Mutations at the interface between a nanobody and a Pedomonas DUF167 protein

A leucine on a beta strand, with arginines close by, marks the binding site on the target, a DUF167 family protein from Pedomonas. The binder is a nanobody of 125 residues, numbered sequentially along its chain. None of these binders has been made or assayed, and all structures and outcomes are computed.

Target sequence: MNAAAPRSEAGLRVSVRVTPKGGRDAITGASRDEAGQCRLTLKVSAPPAEGAANAAVVALIAKTFQVSKSRVSMLRGDTAREKLLLIEGDMKALEDRFAELERSSS

Starting nanobody: QVQLVETGGGLVQAGGSLRLSCAASGRTSSIEAMAWFRQAPGTEREFVALIWWDGDTNYADSVKGRFVISRDNDKNMAYLQMNSLKSEDTAIYYCGALTAGTVSYTRGSRLKVYWGQGTQVTVSS

Backbone model:
């Protein structure tokens, strides 16, 4: 990744559900749906449909997966409680991190 | 398996407009969304805008209200209309095609992204 963007790469697709009126911003649950898609539940103090809530979600996800915020893109659900994110990075590291979250939430 | 060609970049004065085009070819039936990303010197690539096959869109906060993404599914084209351009918009703009990963438990959360070679947009003061 030295001079130009790669012609293709993989990323982790994660569906998040944002709970309103949280205290501290936190991951509150992790699971996979029937199709195997990663799902997280989060709480953030900002309203989930607002731009501040989106920024808080991106920051929390970036911290959780140990990537820069620029590696987290909101693909769908900008104004909704259910949002679809793309996380770019080392796929093994990303998937291992999600598995840790799954274990902690069961 | 998906190839992307961007056109429409160039020099433009601040406050001006520019329209980027992206043509997709190859295995285009697997495309779920088309997107634009950009990379300025000394920064990481960042998301700009995305349009889903069904027409739903999303934008980075920095471009909301100024940029409009659109598509022509019959031609496998995506467009980015960039208005009220600022010097901060100077970057190489990359078209992306987002395709579904293989259906499996561990791989159902993967999204494969194909990229074009990029087109330079330069906004002068």
């Amino acid at each position: 990744m030295n001079a130009a963007a790669p012609r293709s790469e993989a990323g982790l697709r994660v569906s998040v559900r944002v709970t309103p009126k949280g205290g501290r911003d936190a991951i509150t649950g992790a699971s996979r749906d029937e199709a195997g898609q990663c799902r997280l539940t989060l709480k953030v103090s900002a309203p989930p449909a607002e731009g501040a809530a989106n920024a808080a979600v991106v920051a929390l996800i970036a911290k959780t997966f140990q990537v820069s915020k620029s590696r987290v893109s909101m693909l769908r659900g900008d104004t909704a409680r259910e949002k679809l994110l793309l996380i770019e990075g080392d796929m093994k590291a990303l998937e291992d991190r999600f598995a840790e979250l799954e274990r902690s939430s069961s | 398996q998906v190839q992307l060609v961007e056109t429409g970049g160039g020099l433009v004065q601040a406050g001006g407009s520019l329209r980027l085009s992206c043509a997709a070819s190859g295995r285009t039936s697997s495309i779920e969304a088309m997107a634009w990303f950009r990379q300025a010197p000394g920064t990481e690539r960042e998301f700009v805008a995305l349009i889903w096959w069904d027409g739903d869109t999303n934008y980075a906060d920095s471009v909301k209200g100024r940029f409009v993404i659109s598509r022509d599914n019959d031609k496998n084209m995506a467009y980015l209309q960039m208005n009220s351009l600022k010097s901060e918009d100077t970057a190489i703009y990359y078209c992306g095609a987002l395709t579904a990963g293989t259906v499996s438990y561990t791989r159902g959360s993967r999204l494969k992204v194909y990229w074009g070679q990029g087109t330079q947009v330069t906004v002068s003061s």

At the start, the binder's Leu50 and Trp52 in CDR2 and Leu98 in CDR3 surround that leucine, target Leu75. Further along CDR3, backbone hydrogen bonds join the binder to target Arg7, Glu9, Gly11 and Arg13. Each round mutates the best design so far and is compared with it.

Binding after the first round's mutations, asparagine 58 to glutamine in CDR2 and valine 113 to isoleucine in CDR3, is predicted to be far weaker. Asn58 had hydrogen-bonded to the backbone of target Met74, and Val113 had paired with the backbone of target Glu9. The variant cannot be placed reliably, so the cause is unclear.

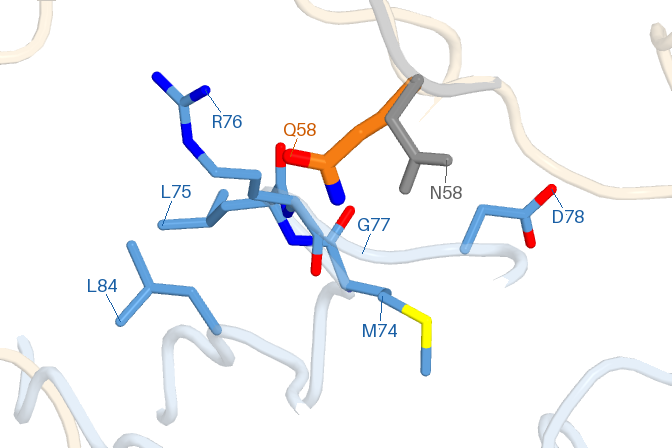
Asparagine 58 to glutamine, overlaid on the earlier pose near target Met74, Leu75 and Asp78, with the old side chain gray, the new one orange and target residues blue. Dashes in these pictures mark polar contacts in a single prediction; only those that persist from model to model count as bonds in the text.

In round 2, changing leucine 111 to methionine and valine 113 to isoleucine strengthens predicted binding. Both positions keep their backbone hydrogen bonds. Met111 still lies against target Arg13 but gives up target Leu86, which the larger Ile113 now reaches. Both mutations are carried forward.

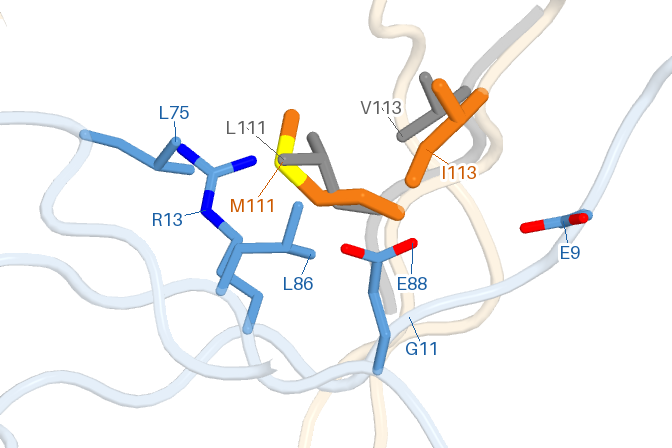
Leucine 111 to methionine and valine 113 to isoleucine, beside target Glu9, Gly11, Arg13 and Leu86.

For round 3, the modeled complex suggests that asparagine 58 to glutamine with methionine 111 to phenylalanine greatly loosens binding. The mutations enlarge side chains facing target Leu75 and Arg13, respectively, but no dependable arrangement emerges to show what goes wrong.

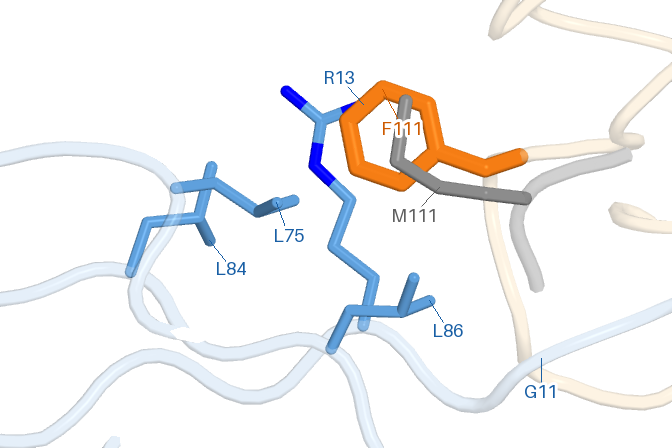
Methionine 111 to phenylalanine, overlaid on the earlier pose near target Arg13, Leu75 and Leu86.

If the binder undergoes asparagine 58 to glutamine, arginine 107 to glycine and tyrosine 114 to leucine in round 4, its complex is expected to form much less readily. Arg107 in CDR3 had formed salt bridges with target Glu95 and Asp96, and Tyr114 had rested on target Ser8. The variant's position is again uncertain.

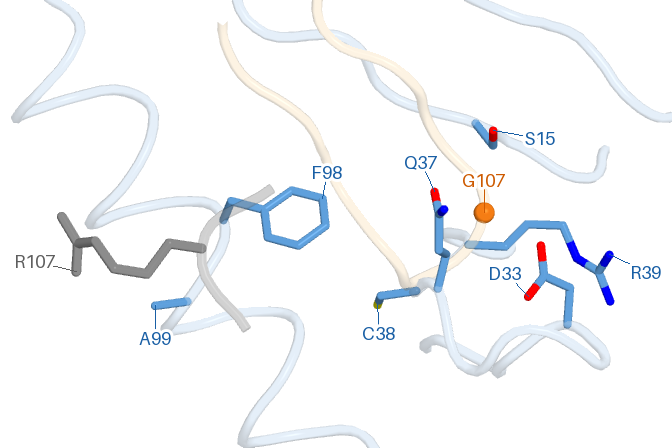
Arginine 107 to glycine, overlaid on the earlier pose near target Gln37, Cys38 and Phe98.

According to the prediction for round 5, arginine 107 to glycine with tyrosine 114 to leucine makes the binder worse at holding the target. Glycine cannot keep the salt bridges, and Leu114 only grazes target Arg7. The loss is smaller than in round 4, which suggests that Gln58 is a burden in this setting.

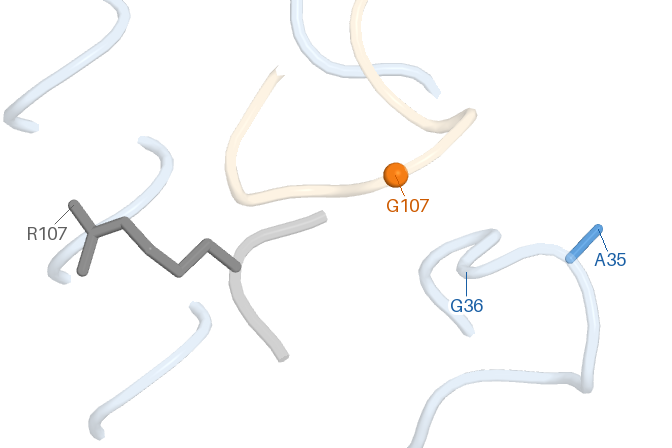
Arginine 107 to glycine near target Ala35 and Gly36, with the old binder overlaid on the new pose.

Binding after round 6, tryptophan 52 to tyrosine and arginine 110 to leucine, is computed to be far weaker. Trp52 had covered target Leu75, Arg76 and Leu84 and hydrogen-bonded to the Leu75 backbone, whereas the smaller tyrosine makes only glancing contact. Leu110 sits against target Leu12 and Met91 but cannot form a salt bridge with target Glu95. The bridge from binder Asp54 to target Arg76 also disappears.

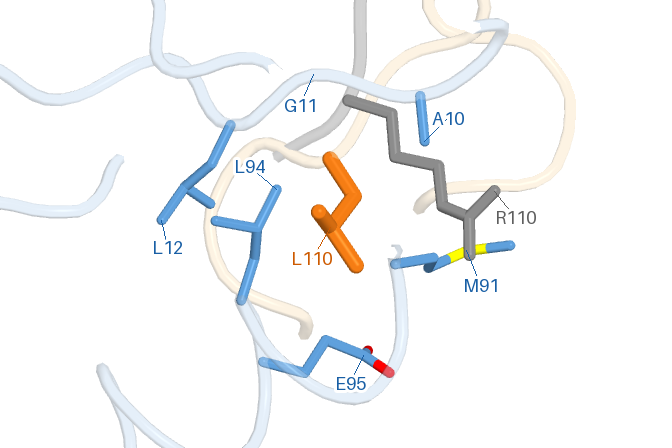
Arginine 110 to leucine among target Leu12, Met91 and Glu95.

In round 7, mutating threonine 106 to valine and arginine 107 to glycine weakens predicted binding. Position 106 is marginal to the interface both before and after, while Gly107 has no lasting contact. As in round 5, the salt bridges of Arg107 go unreplaced, a plausible cause of the decline.

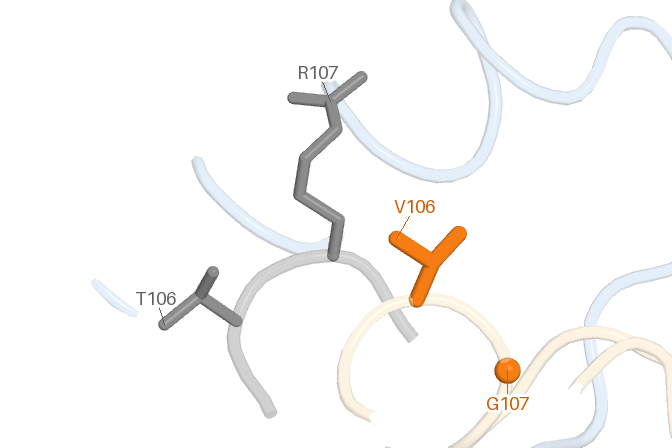
Threonine 106 to valine and arginine 107 to glycine, with the old binder overlaid on the new pose.

The model for round 8 suggests that arginine 110 to aspartate with isoleucine 113 to valine sharply loosens binding. No reliable complex results. An acid replacing the partner of target Glu95 may be repelled, and valine did not reach target Leu86 in the starting design.

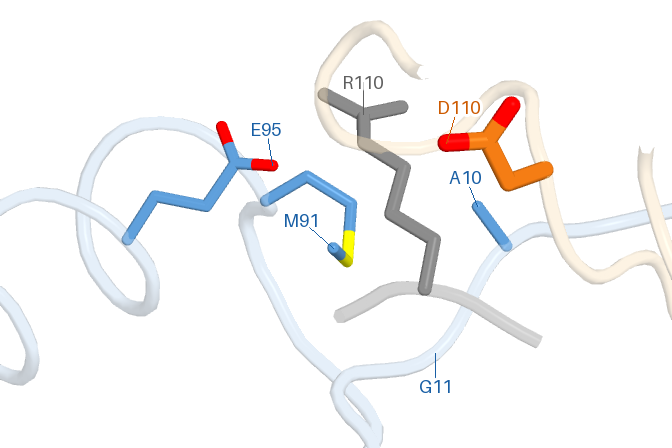
Arginine 110 to aspartate, overlaid on the earlier pose near target Met91 and Glu95.

With serine 109 to glutamate and isoleucine 113 to lysine in round 9, the complex is expected to form far less readily. Both original residues had paired with the target backbone, at Arg13 and Glu9. The new arrangement is unresolved, though a charged lysine seems a poor neighbor for target Leu86.

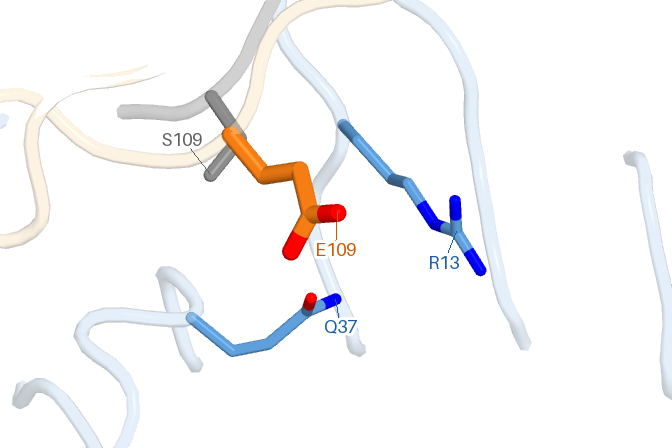
Serine 109 to glutamate near target Arg13 and Gln37.

By the prediction for round 10, threonine 99 to leucine with methionine 111 to leucine leaves the binder about as good at holding the target. CDR3 position 99 makes no persistent contact either way, and Leu111 trades target Arg13 for Leu86. This hints that the gain in round 2 owes more to Ile113 than to Met111. Neither mutation is kept.

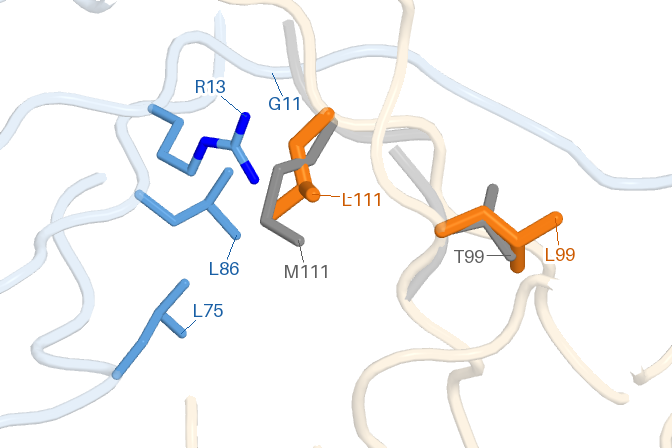
Threonine 99 to leucine and methionine 111 to leucine, with target Arg13, Leu75 and Leu86.

Binding after tryptophan 52 to glutamine, aspartate 56 to glycine and tyrosine 114 to lysine, in round 11, is predicted to be weaker. Gln52 preserves the hydrogen bond to target Leu75 but not the ring's packing against target Leu75 and Leu84. Gly56 loses the salt bridge to target Arg76, and Lys114 merely brushes target Ser8. Any of these losses could contribute.

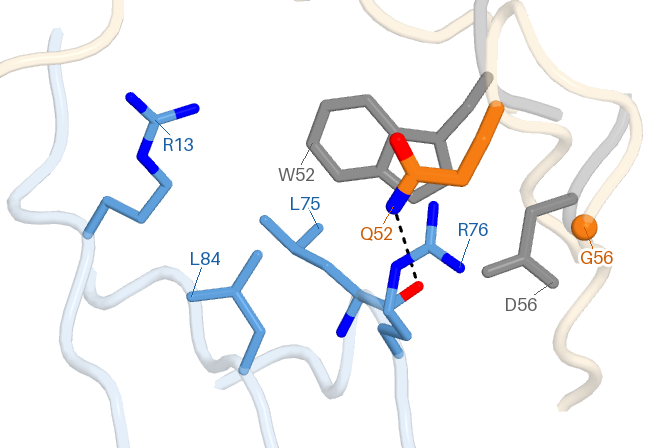
Tryptophan 52 to glutamine and aspartate 56 to glycine, near target Leu75, Arg76 and Leu84.

In round 12, changing valine 103 to lysine and glycine 108 to phenylalanine weakens computed binding. Both CDR3 positions had been at the fringe of the site, and neither larger side chain finds a firm partner. Binder Tyr105 loses its hydrogen bond to target Arg32, perhaps because the loop shifts around the new ring.

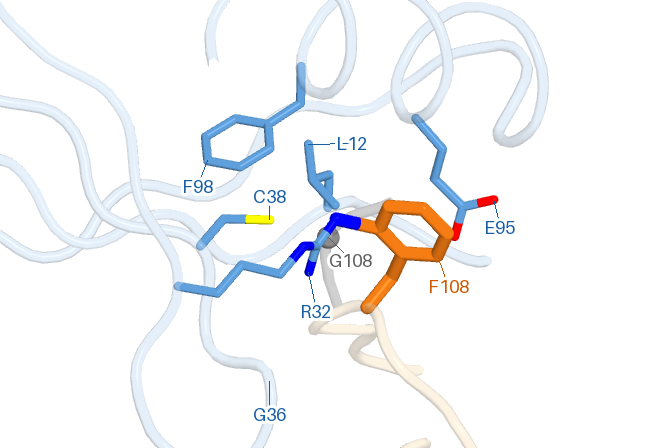
Glycine 108 to phenylalanine near target Gly36, Cys38 and Phe98.

The modeled complex in round 13 suggests that arginine 110 to tyrosine with methionine 111 to phenylalanine tightens binding. Tyr110 gives up the salt bridge to target Glu95 and leans on target Ala10. Phe111 keeps its backbone bond to target Gly11 and spans target Arg13 and Leu75, which framework Phe47 now also touches. Better burial of that leucine may outweigh the lost bridge. Both mutations are retained, and the contrast with round 3 shows that Phe111 can be tolerated among different neighbors.

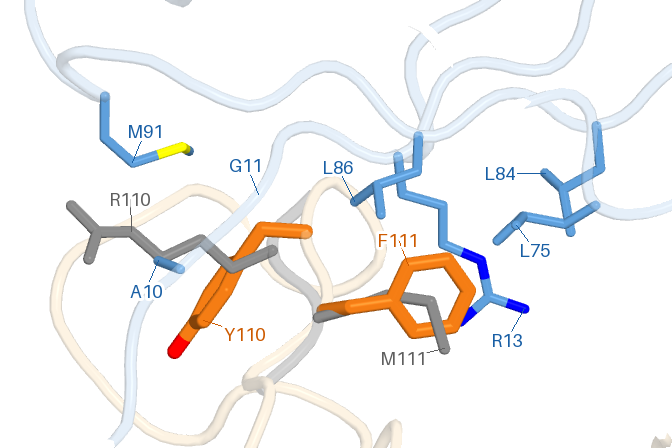
Arginine 110 to tyrosine and methionine 111 to phenylalanine, with target Ala10, Arg13, Leu75 and Met91.

If the binder undergoes asparagine 58 to glutamine, arginine 107 to glycine and glycine 108 to valine in round 14, its complex is expected to form more readily. Gln58 lies along target Met74 and Leu75 and hydrogen-bonds to the backbone of target Asp78. Arg107 had already lost its salt bridges in the best design so far, so removing it probably costs little now. Gly107 and Thr106 bond through their backbones to target Arg32, Ser104 and Thr106 bond to target Glu95, and Val108 settles against target Cys38 and Glu95. All three mutations are carried forward, though the contacts do not explain why Gln58 fared so poorly earlier.

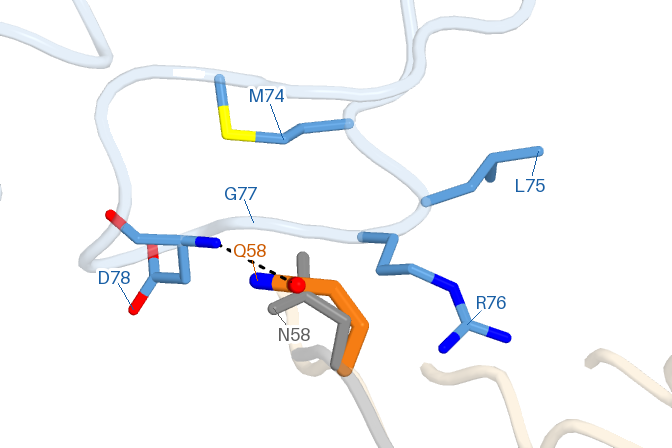
Asparagine 58 to glutamine beside target Met74, Leu75 and Asp78.

According to the prediction for round 15, valine 103 to isoleucine with isoleucine 113 to serine makes the binder much worse at holding the target. The binding mode is uncertain. Val103 had scarcely met the target, so the likelier cause is replacing the nonpolar contact to target Leu86 with a small, polar serine.

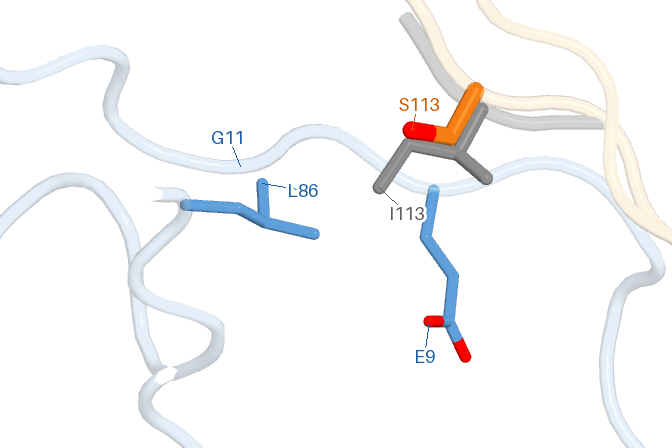
Isoleucine 113 to serine, overlaid on the earlier pose near target Glu9 and Leu86.

Binding after round 16, threonine 106 to glutamate, serine 109 to aspartate and tyrosine 110 to tryptophan, is predicted to be far weaker. The original residues had engaged target Glu95, Gly36 and Met91, respectively. Without a trustworthy structure, repulsion between binder Glu106 and target Glu95 is only one possible explanation.

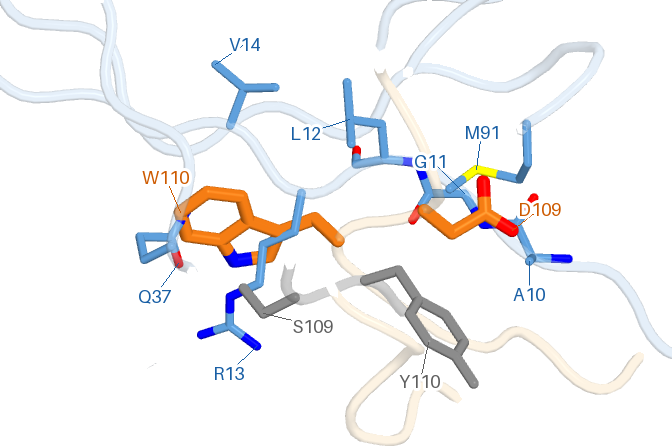
Serine 109 to aspartate and tyrosine 110 to tryptophan, overlaid on the earlier pose near target Ala10, Gln37 and Met91.

In round 17, mutating aspartate 56 to leucine and serine 109 to alanine leaves predicted binding essentially unchanged. Ala109 keeps the backbone bond to target Gly36 and nestles against it. Binder positions 54 and 56 both lose their salt bridges to target Arg76, but Leu56 packs along that arginine, which may compensate. The mutations are not adopted.

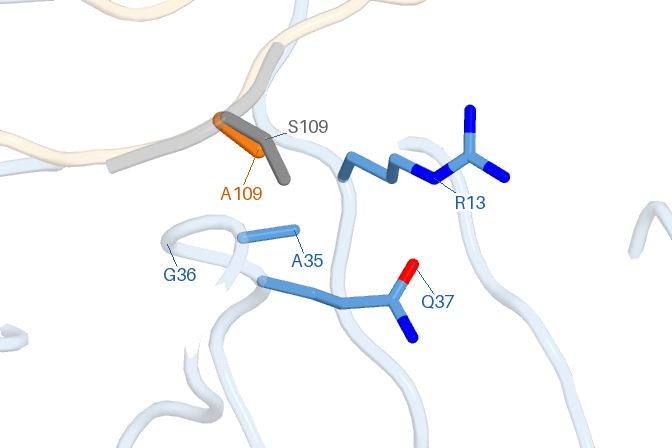
Serine 109 to alanine near target Ala35, Gly36 and Gln37.

The model for round 19's predecessor, which combines glutamine 58 to asparagine with phenylalanine 111 to valine, suggests much looser binding. Asn58 retains only a hydrogen bond to the backbone of target Met74. Val111 keeps its backbone pairing but falls short of target Leu75, Leu84 and Leu86, all of which the phenylalanine had come to touch. Both shorter side chains withdraw from the leucine patch, which probably explains the loss.

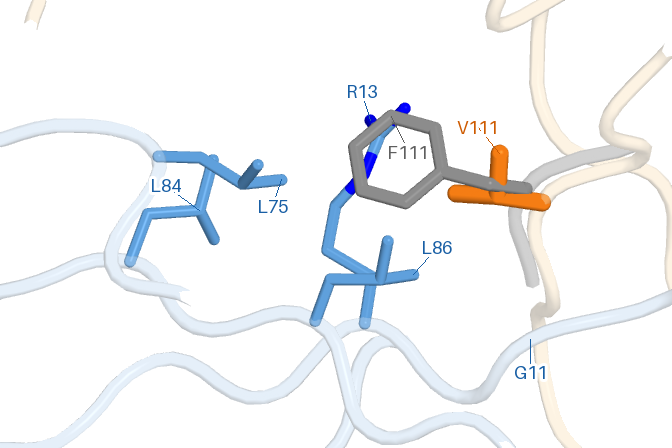
Phenylalanine 111 to valine facing target Arg13, Leu75, Leu84 and Leu86.

With tryptophan 52 to glutamate, aspartate 56 to glutamate and valine 103 to methionine in round 19, the complex is expected to form far less readily. The variant has no well-defined position on the target. Asp56 had paired with target Arg76 and Val103 was peripheral, but losing the tryptophan's cover over target Leu75 and Leu84 is the common thread with rounds 6 and 11.

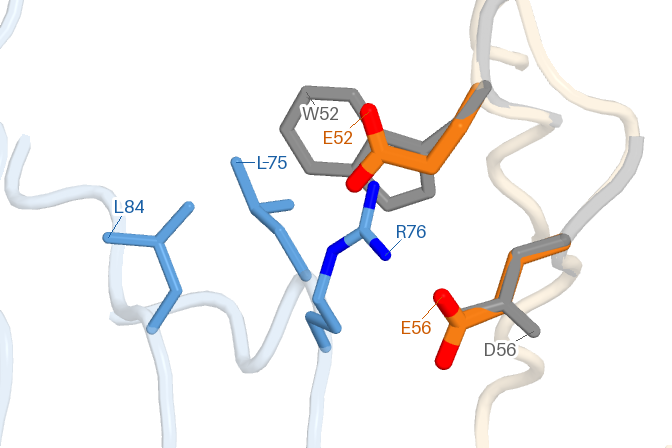
Tryptophan 52 to glutamate and aspartate 56 to glutamate, overlaid on the earlier pose near target Leu75, Arg76 and Leu84.

The best design overall comes from round 14 and differs from the start by Gln58, Gly107, Val108, Tyr110, Phe111 and Ile113. Its interface is modeled with confidence, and its predicted binding is far better than that of the starting nanobody.

Final nanobody: QVQLVETGGGLVQAGGSLRLSCAASGRTSSIEAMAWFRQAPGTEREFVALIWWDGDTQYADSVKGRFVISRDNDKNMAYLQMNSLKSEDTAIYYCGALTAGTVSYTGVSYFKIYWGQGTQVTVSS

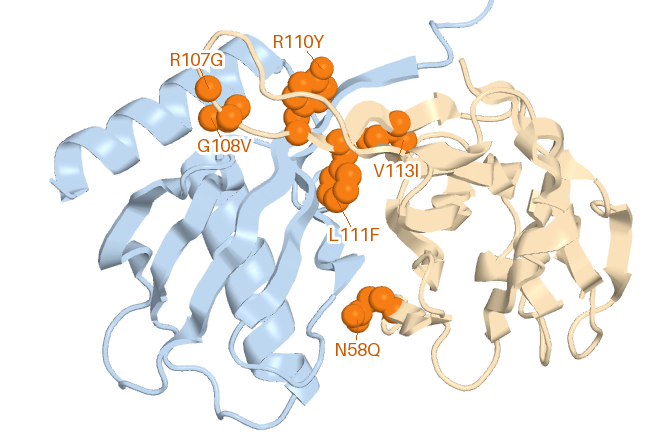
The final complex, with the target pale blue, the binder pale orange and the side chains that differ from the start as orange spheres.

The predictions favor a binder that covers target Leu75, Leu84 and Leu86 with large nonpolar side chains: tryptophan at 52, phenylalanine at 111 and isoleucine at 113, supported by Phe47 and Leu50. Binder positions 111, 113 and 115 pair through their backbones with target Gly11, Glu9 and Arg7. Around this core, binder Glu32, Arg45 and Lys64 meet opposite charges, while target Arg76 appears to accept either acidic partners or a leucine at 56.

Near target Glu95, the predictions favor either arginines at binder positions 107 and 110 or, better in the final setting, a loop with Thr106, Gly107, Val108 and Tyr110. Gln58 is favored only in the company of those later mutations. Designs fare poorly when they replace Trp52, put valine at 111, put a polar or charged residue at 113, or add acids at 106, 109 or 110. Since every mutation is tried alongside others, these preferences are inferences about combinations.